Sequence changes in a nanobody against the acyl carrier protein of Rathayibacter

The target is the acyl carrier protein from Rathayibacter, possibly a single domain of the full protein; acyl carrier proteins hold growing acyl chains during fatty acid synthesis. Its sequence is: MMTSATEIFSALVGRAGELLAEKGEAWATEDVPTIHTSLRDLRLDSMEQVELISDLEVQFRVEIDDHRMREARTVGDVCNAIAGETKNSDPVREDF

The binder is a nanobody of 112 residues, numbered sequentially along the chain rather than by an antibody scheme. The starting sequence is: EVQLVESGGGLVQAGGSLRLSCVASGITLENSLNAWYRQPPGNERDWVATIFRDRTYYADSVKGRFTVSRDNAKNTLYLQMNSLEPEDTATYYCWDNSANIWGQGTLVTVSS

In silico complex, binder last:
Amino acid sequence: MMTSATEIFSALVGRAGELLAEKGEAWATEDVPTIHTSLRDLRLDSMEQVELISDLEVQFRVEIDDHRMREARTVGDVCNAIAGETKNSDPVREDF
Amino acid sequence: EVQLVESGGGLVQAGGSLRLSCVASGITLENSLNAWYRQPPGNERDWVATIFRDRTYYADSVKGRFTVSRDNAKNTLYLQMNSLEPEDTATYYCWDNSANIWGQGTLVTVSS
Repeated sequence: MMTSATEIFSALVGRAGELLAEKGEAWATEDVPTIHTSLRDLRLDSMEQVELISDLEVQFRVEIDDHRMREARTVGDVCNAIAGETKNSDPVREDF
Repeated sequence: EVQLVESGGGLVQAGGSLRLSCVASGITLENSLNAWYRQPPGNERDWVATIFRDRTYYADSVKGRFTVSRDNAKNTLYLQMNSLEPEDTATYYCWDNSANIWGQGTLVTVSS
């Protein structure tokens, strides 16, 4: 599986935006997420955050370290946690 | 040269229909979250509709009247607007989450 930092960020923000949209909400234009955005500012409740993380773990075939998740504060922290669990979070691996 | 370009806005009578298009270049819309927002005159930009993968979501004010869709082969996002009301008058913007970019907007005016 080929994984880039941009792919992880897009998947995280995409699924978070979808969870908001399911409850009839969206970010204001000035609040669209970046890697520096606080997780609390995504406006997801605790159940939605669990769903977000679970969906990302399935997509990227990882289990995020519980310790790193407890310490994560920003979107970037979660992206880094996913990247670290994919091993070789370096550029896309070529096919054999 | 990454950009989103909206089109299809114009003047329409209440009860009418319009179809907006948002053509992406320099990025691929497939698998991104895309959204339509609108900015009524003198107001803030409000969310209208979202598409992510094969799932779509709508603000309450447009449910049943508006349909968002995406043609991945044409890299184009659409908003079909039916049963238009004067309150739908706004500049409509498309947004792509992966590149975090907005189009320049297309004006829709609904006359009573």

The site on the target combines helical residues, chiefly between Phe9 and Glu22 with Gln59 from elsewhere in the fold, and a loop region that includes Gly24 to Trp27, Thr29, Val32 and Pro33. It offers small residues (Gly14, Gly17, Ala21), acidic ones (Glu18, Glu22), one basic residue (Arg15) and a hydrophobic patch around Trp27 and Val32. In the starting model, binder residues Leu33, Phe52, Arg55 and Tyr57 meet the helix, while Tyr37, Trp47, Trp95 and Trp102 lie mainly against the loop. All structures and outcomes here are computed; nothing has been measured at the bench, and whether any of these nanobodies binds is unknown. Each mutant is compared with the current lead, which is at first the starting design.

The first mutant carries Arg55 to His in CDR2. In the lead, Arg55 forms a salt bridge with target Glu18 and also sits near target Arg15, a like charge. The binder with His55 is predicted to underperform the current lead by a wide margin. The model finds no dependable placement for the new side chain. A likely reason is that histidine is shorter than arginine and mostly uncharged at neutral pH, so it answers Glu18 less well. Arg55 stays.

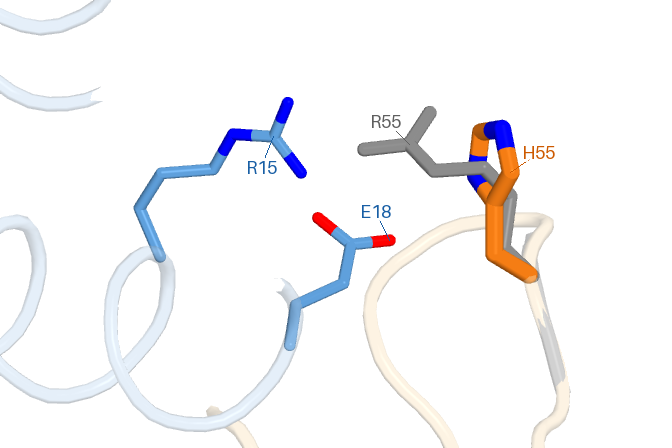
Close-up of Arg55 to His, with the old side chain in gray, the new one in orange and target residues Arg15 and Glu18 in blue, the mutant being laid onto the earlier design's pose. Throughout, dashed lines are the polar contacts of just the one model drawn; some don't hold up in repeat predictions, and the text doesn't count them.

The next mutant has Phe52 to Gly, also in CDR2. Phe52 lies against target Gly14 and Glu18. For this variant the predicted affinity shows a plain loss. Gly52 makes only slight contact with Glu18. Arg55 gains a salt bridge with target Glu22, but the hydrogen bonds from Arg53 to Gln59 and from Tyr57 to Glu18 disappear, as does the contact of Trp95 with Trp27. Removing the whole side chain probably leaves the helix surface poorly covered. Phe52 is retained.

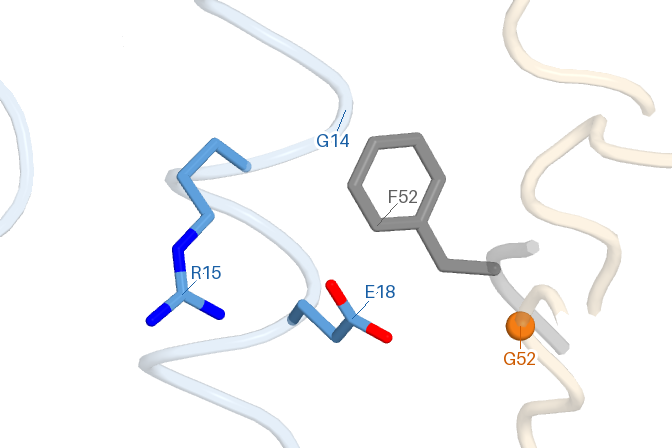
Close-up of Phe52 to Gly, with target residues Gly14, Arg15 and Glu18.

Tyr57 to Phe follows. Tyr57 hydrogen-bonds to target Glu18 and packs against Glu18, Ala21 and Glu22. Against the target, this mutation makes for an essentially unchanged binder in the predictions. Phe57 keeps the packing and gives up the hydrogen bond. Arg55 now reaches Glu22, while Leu33 loses Glu18 and Arg53 loses its hydrogen bond to Gln59. The inference is that the aromatic ring matters more here than the hydroxyl. The lead does not change, so Tyr57 remains.

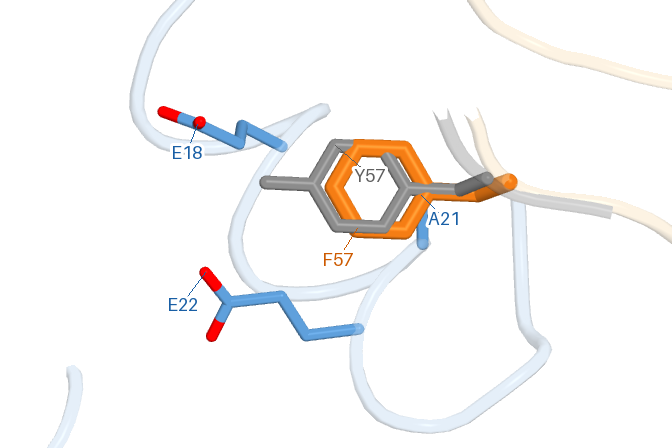
Close-up of Tyr57 to Phe, with target residues Glu18, Ala21 and Glu22.

The next mutation is Leu33 to Tyr in CDR1. Leu33 rests on target Gly14, Gly17 and Glu18. The binder with Tyr33 is predicted to outbind the running best, a plain improvement, and becomes the current lead. Tyr33 contacts Gly14 and Gly17; elsewhere, Asn97 gains contact with Val13 and Thr50 loses Ala21. The number of contacts hardly explains the gain, but a broad aromatic ring may suit a surface where two glycines present no side chains. Tyr33 is carried forward.

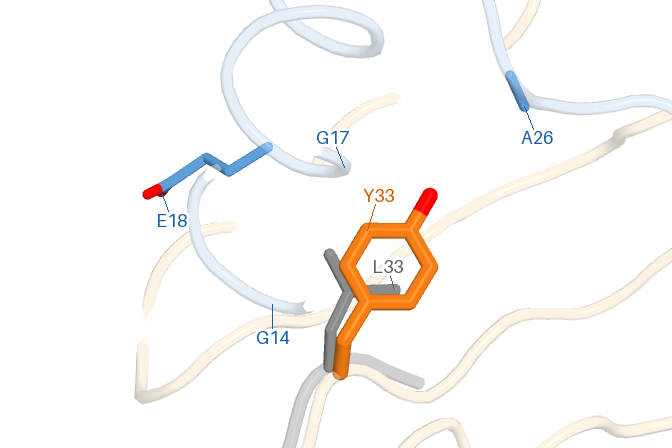
Close-up of Leu33 to Tyr, with target residues Gly14, Gly17, Glu18 and Ala26.

A double mutant then combines Tyr33 to Leu with Phe52 to Lys. Tyr33 covers Gly14 and Gly17, and Phe52 in this lead touches Gly14, Arg15 and Glu18. The predicted affinity of the pair shows a large loss. Neither new side chain is placed with confidence. Lysine exchanges a ring for a charged chain near Arg15, which may repel it, but the pair does not separate the two effects. Both original residues stay.

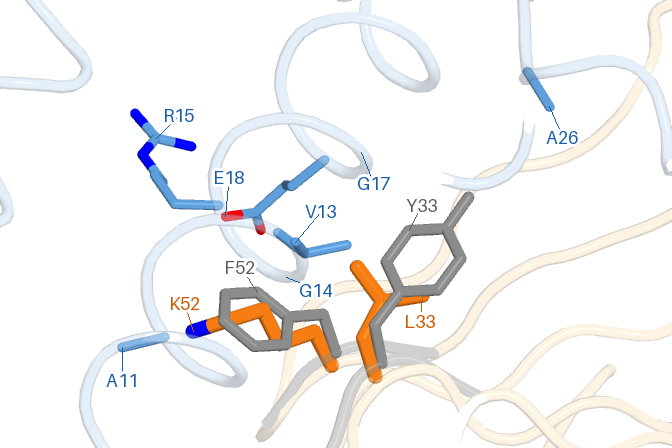
Close-up of Tyr33 to Leu and Phe52 to Lys, laid onto the earlier design's pose, with target residues Ala11, Val13, Gly14, Arg15, Gly17, Glu18 and Ala26.

Another double mutant joins Tyr33 to Asn with Tyr57 to Phe. Tyr33 contacts the two glycines; Tyr57 packs on Glu18, Ala21 and Glu22 and hydrogen-bonds to Glu18. Against the target, the pair makes for a far worse binder by prediction. The modelled position of both replacements is unreliable. Phe57 alone is nearly neutral in the earlier lead, so the small, polar Asn33 is the likelier problem, though this is not isolated. The lead is unchanged.

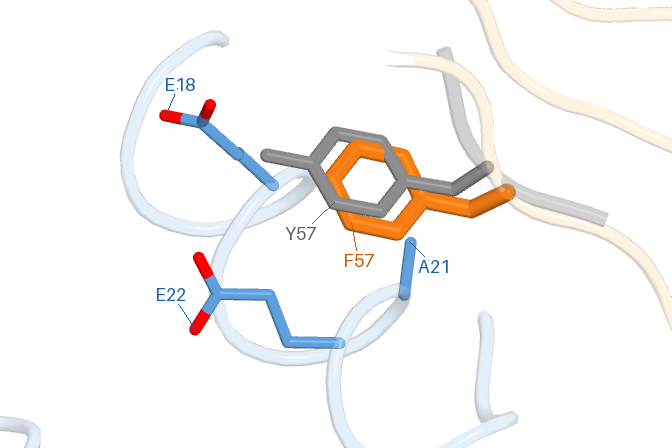
Close-up of Tyr57 to Phe from this double mutant, with target residues Glu18, Ala21 and Glu22.

Tyr33 to His is next, as a single mutation at the position facing Gly14 and Gly17. The binder with His33 is expected to underperform the current lead, and the gap is large. No trustworthy pose emerges for the histidine. Its ring is smaller and more polar than that of tyrosine, which may fit this surface less well. Tyr33 is kept.

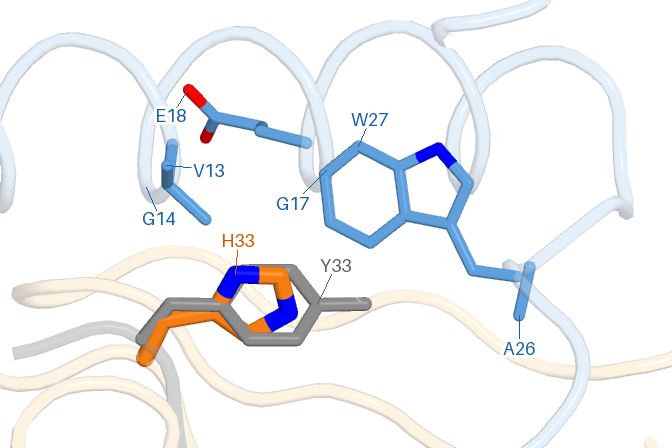
Close-up of Tyr33 to His, with target residues Val13, Gly14, Gly17, Glu18, Ala26 and Trp27.

The following mutant pairs Tyr33 to Leu with Asn34 to Met. Tyr33 has its glycine contacts, whereas Asn34 has no steady contact with the target. The predicted affinity again falls steeply. The placement of both side chains is uncertain. Leu33 belongs to the starting design, which trails this lead by less, so Met34 may add to the damage; the contacts do not show how. Neither mutation is adopted.

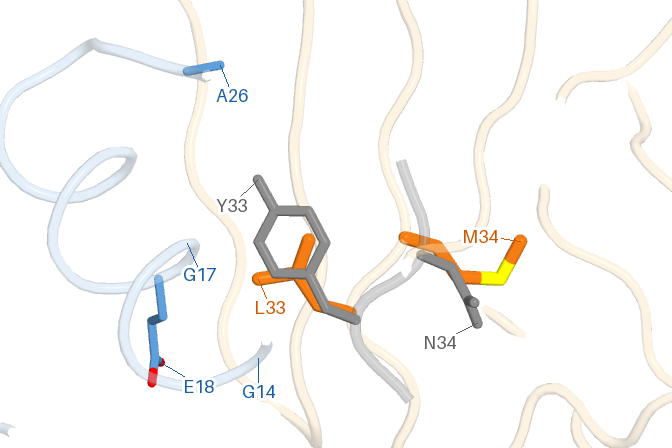
Close-up of Tyr33 to Leu and Asn34 to Met, with target residues Gly14, Gly17, Glu18 and Ala26.

Ser32 to Thr and Arg53 to Lys come together next. Ser32 makes slight contact with target Ser10, and Arg53 hydrogen-bonds to Gln59. Against the target, this pair makes for a worse binder in the model, by a plain margin. Thr32 still grazes Ser10, while Lys53 only brushes Gln59 and loses the hydrogen bond. These small changes do not settle the cause, and the two mutations are not separated. The lead keeps Ser32 and Arg53.

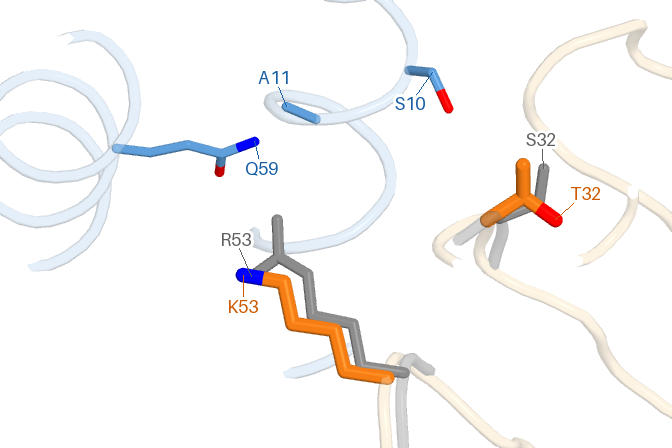
Close-up of Ser32 to Thr and Arg53 to Lys, with target residues Ser10, Ala11 and Gln59.

In the next mutant, Ser32 to Thr accompanies Asn100 to Asp in CDR3. Ser32 lies at the edge of Ser10, and Asn100 lightly meets target Val32, Pro33 and Thr34. This binder is predicted to underperform the running best by a wide margin. The model cannot place either replacement securely. A negative charge beside the nonpolar Val32 and Pro33 is a plausible cost, but the pairing leaves it unproven. Both changes are dropped.

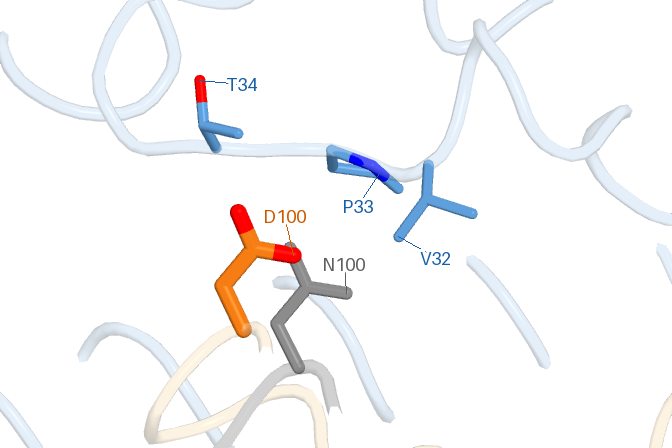
Close-up of Asn100 to Asp, with target residues Val32, Pro33 and Thr34.

Phe52 to Leu is tested alone. Phe52 packs against Gly14, Arg15 and Glu18. The predicted affinity shows a large loss. The leucine has no well-defined position in the model. It is hydrophobic but lacks the aromatic ring, which suggests that greasiness alone is not enough here. Phe52 remains in the lead.

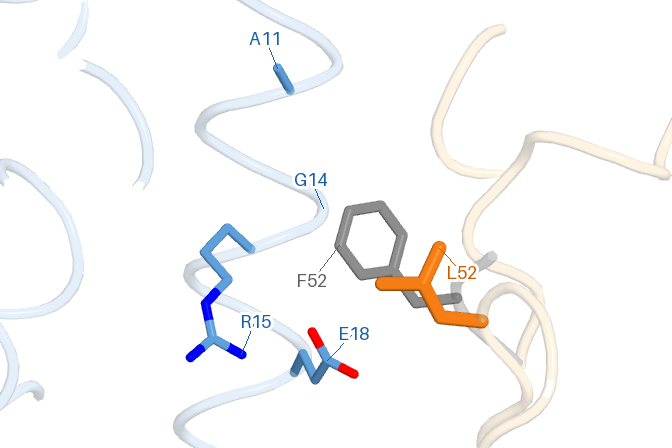
Close-up of Phe52 to Leu, with target residues Ala11, Gly14, Arg15 and Glu18.

Phe52 to Tyr is then combined with Ser98 to Met in CDR3. Phe52 has the same three neighbors, and Ser98 just reaches Ser10. Against the target, the pair makes for a worse binder by prediction, a plain rather than large drop. Tyr52 preserves the contacts with Gly14, Arg15 and Glu18, and Met98 packs more fully on Ser10. The contacts therefore do not explain the decline, and neither mutation can be singled out. The lead stands.

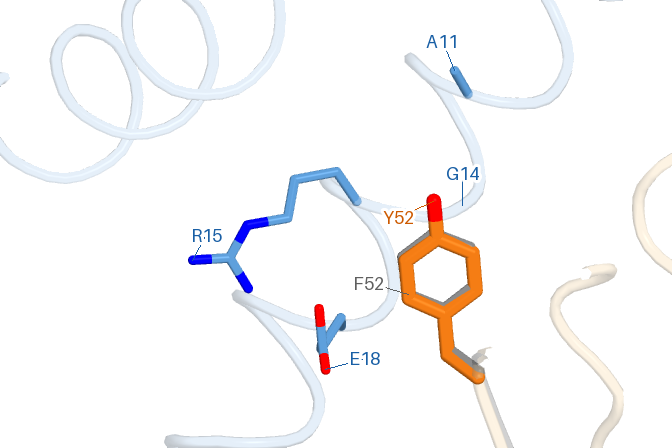
Close-up of Phe52 to Tyr, with target residues Ala11, Gly14, Arg15 and Glu18.

The next pair is Tyr33 to Val and Tyr57 to Gly. The first tyrosine covers Gly14 and Gly17; the second packs on Glu18, Ala21 and Glu22 and hydrogen-bonds to Glu18. The binder with both mutations is predicted to fall far short of the current lead. Neither substitution has a reliable modelled position. Two aromatic rings are lost at once, a likely cause, although their shares cannot be divided. Both tyrosines stay.

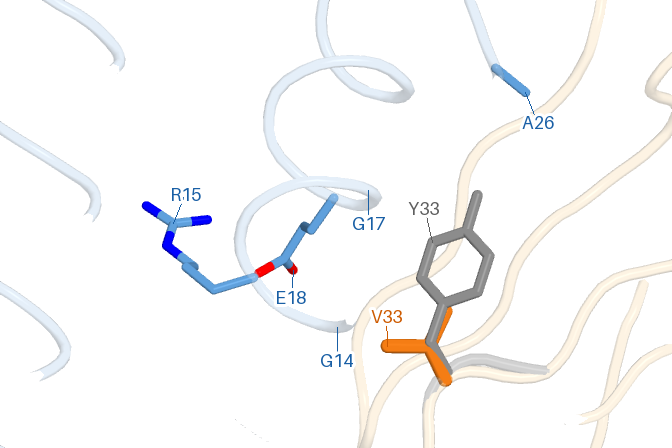
Close-up of Tyr33 to Val, laid onto the earlier design's pose, with target residues Gly14, Arg15, Gly17, Glu18 and Ala26.

Arg55 to Ser is paired with Ser98 to Glu. Arg55 has its salt bridge with Glu18 and its like-charged neighbor Arg15; Ser98 is only in marginal contact with Ser10. The predicted affinity drops heavily. The model leaves both new side chains unresolved. Serine cannot replace the positive charge opposite Glu18, which may account for part of the loss, but the effect of Glu98 is not separated. Neither mutation enters the lead.

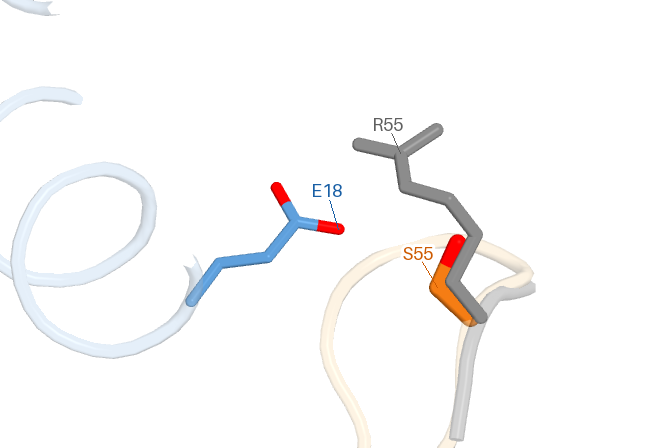
Close-up of Arg55 to Ser, with target residue Glu18.

Arg55 to Asn is a single mutation at the same position, again replacing the salt bridge to Glu18. Against the target, it makes for a worse binder in the predictions, by a plain margin. Asn55 does form a hydrogen bond to Glu18. An uncharged partner probably compensates only partly for the lost salt bridge, even with the like charge near Arg15 removed. Arg55 is retained.

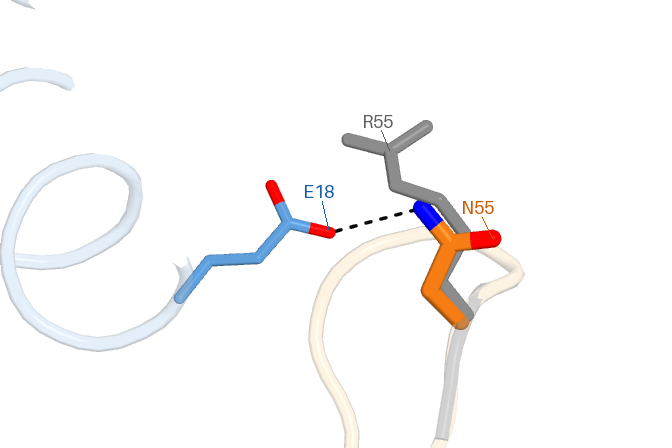
Close-up of Arg55 to Asn, with target residue Glu18.

Tyr57 to Val is combined with Asn97 to His in CDR3. Tyr57 has its packing and hydrogen bond on the helix, while Asn97 hydrogen-bonds to the backbone of Ser10 and packs on Val13. This binder is predicted to underperform the running best by a large margin. Neither new residue is confidently positioned. Valine lacks the ring of tyrosine, and histidine is bulkier than asparagine; either could contribute. The lead is unchanged.

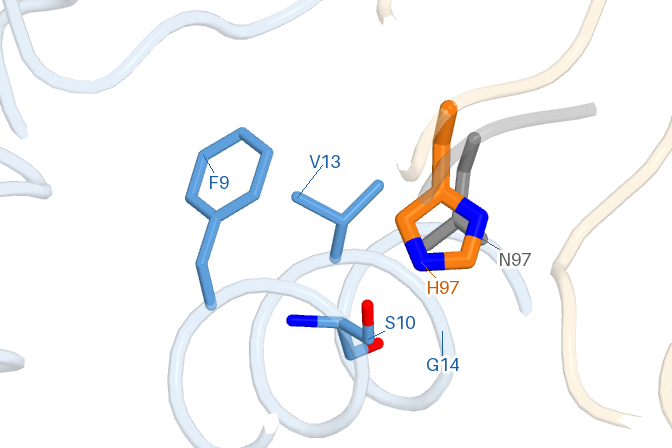
Close-up of Asn97 to His, with target residues Phe9, Ser10, Val13 and Gly14.

Arg53 to Tyr and Trp95 to Met are introduced together. Arg53 hydrogen-bonds to Gln59, and Trp95 packs on Val32. The predicted affinity shows a plain gain, and this mutant becomes the current lead. Tyr53 makes only slight contact with Gln59, while Met95 still packs on Val32. Arg55 now packs on Glu18 and is no longer close to Arg15, Asn97 shifts its hydrogen bond from the backbone of Ser10 to that of Val13, and Ser98 packs on Phe9. Relief of the like-charge contact may help, but the pair does not show which mutation matters. Both are carried forward.

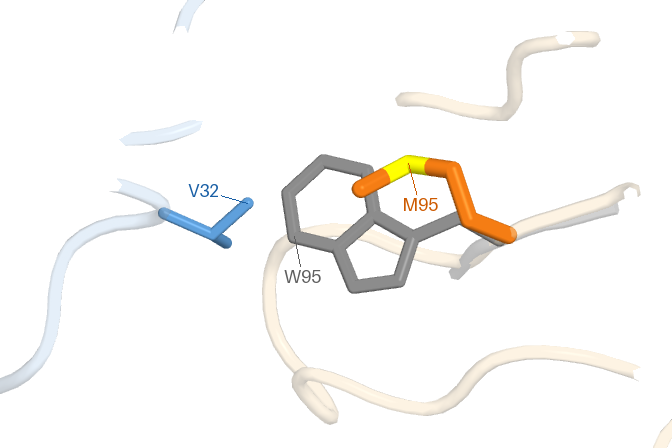
Close-up of Trp95 to Met, with target residue Val32.

The best design overall therefore carries Leu33 to Tyr, Arg53 to Tyr and Trp95 to Met, and is predicted to be far better than the starting design. Its sequence is: EVQLVESGGGLVQAGGSLRLSCVASGITLENSYNAWYRQPPGNERDWVATIFYDRTYYADSVKGRFTVSRDNAKNTLYLQMNSLEPEDTATYYCMDNSANIWGQGTLVTVSS

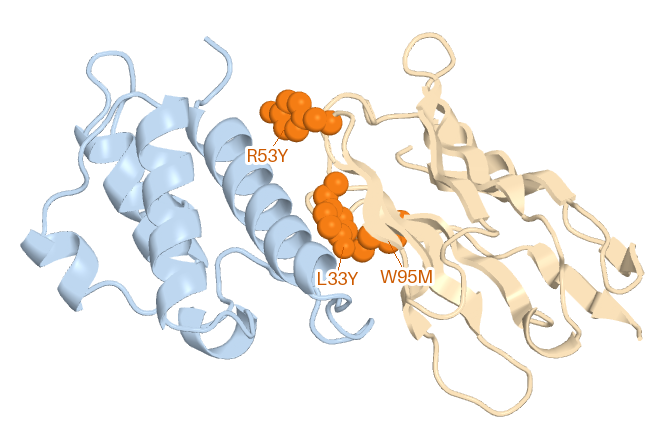
The whole final complex, with the target in pale blue, the binder in pale orange and the side chains that differ from the start as orange spheres.

Taken together, the predictions favor a binder that lays aromatic side chains on the helix and keeps a positive charge opposite Glu18. Position 33 favors tyrosine over Gly14 and Gly17: leucine ranks lower, histidine alone far lower, and asparagine and valine appear only in failing pairs. Position 52 favors phenylalanine; glycine and leucine both cost affinity in the model, lysine fails in a pair, and tyrosine remains unresolved. Position 55 calls for arginine, since neither histidine nor asparagine replaces it. Position 57 favors an aromatic ring, with phenylalanine about equal to tyrosine when tested alone in the starting design.

The remaining lessons are looser. Asn97 bonds to the target backbone and is best left alone, although histidine there is tested only alongside another mutation. The hydrogen bond from position 53 to Gln59 seems dispensable, because the final design lacks it. Position 95 needs a nonpolar side chain against Val32, and methionine serves in the best pair. An acidic residue at position 98 or 100 is a risk to avoid, on evidence from pairs only. The framework residues Tyr37, Trp47 and Trp102 hold the loop side in the final model, but no mutation tests them.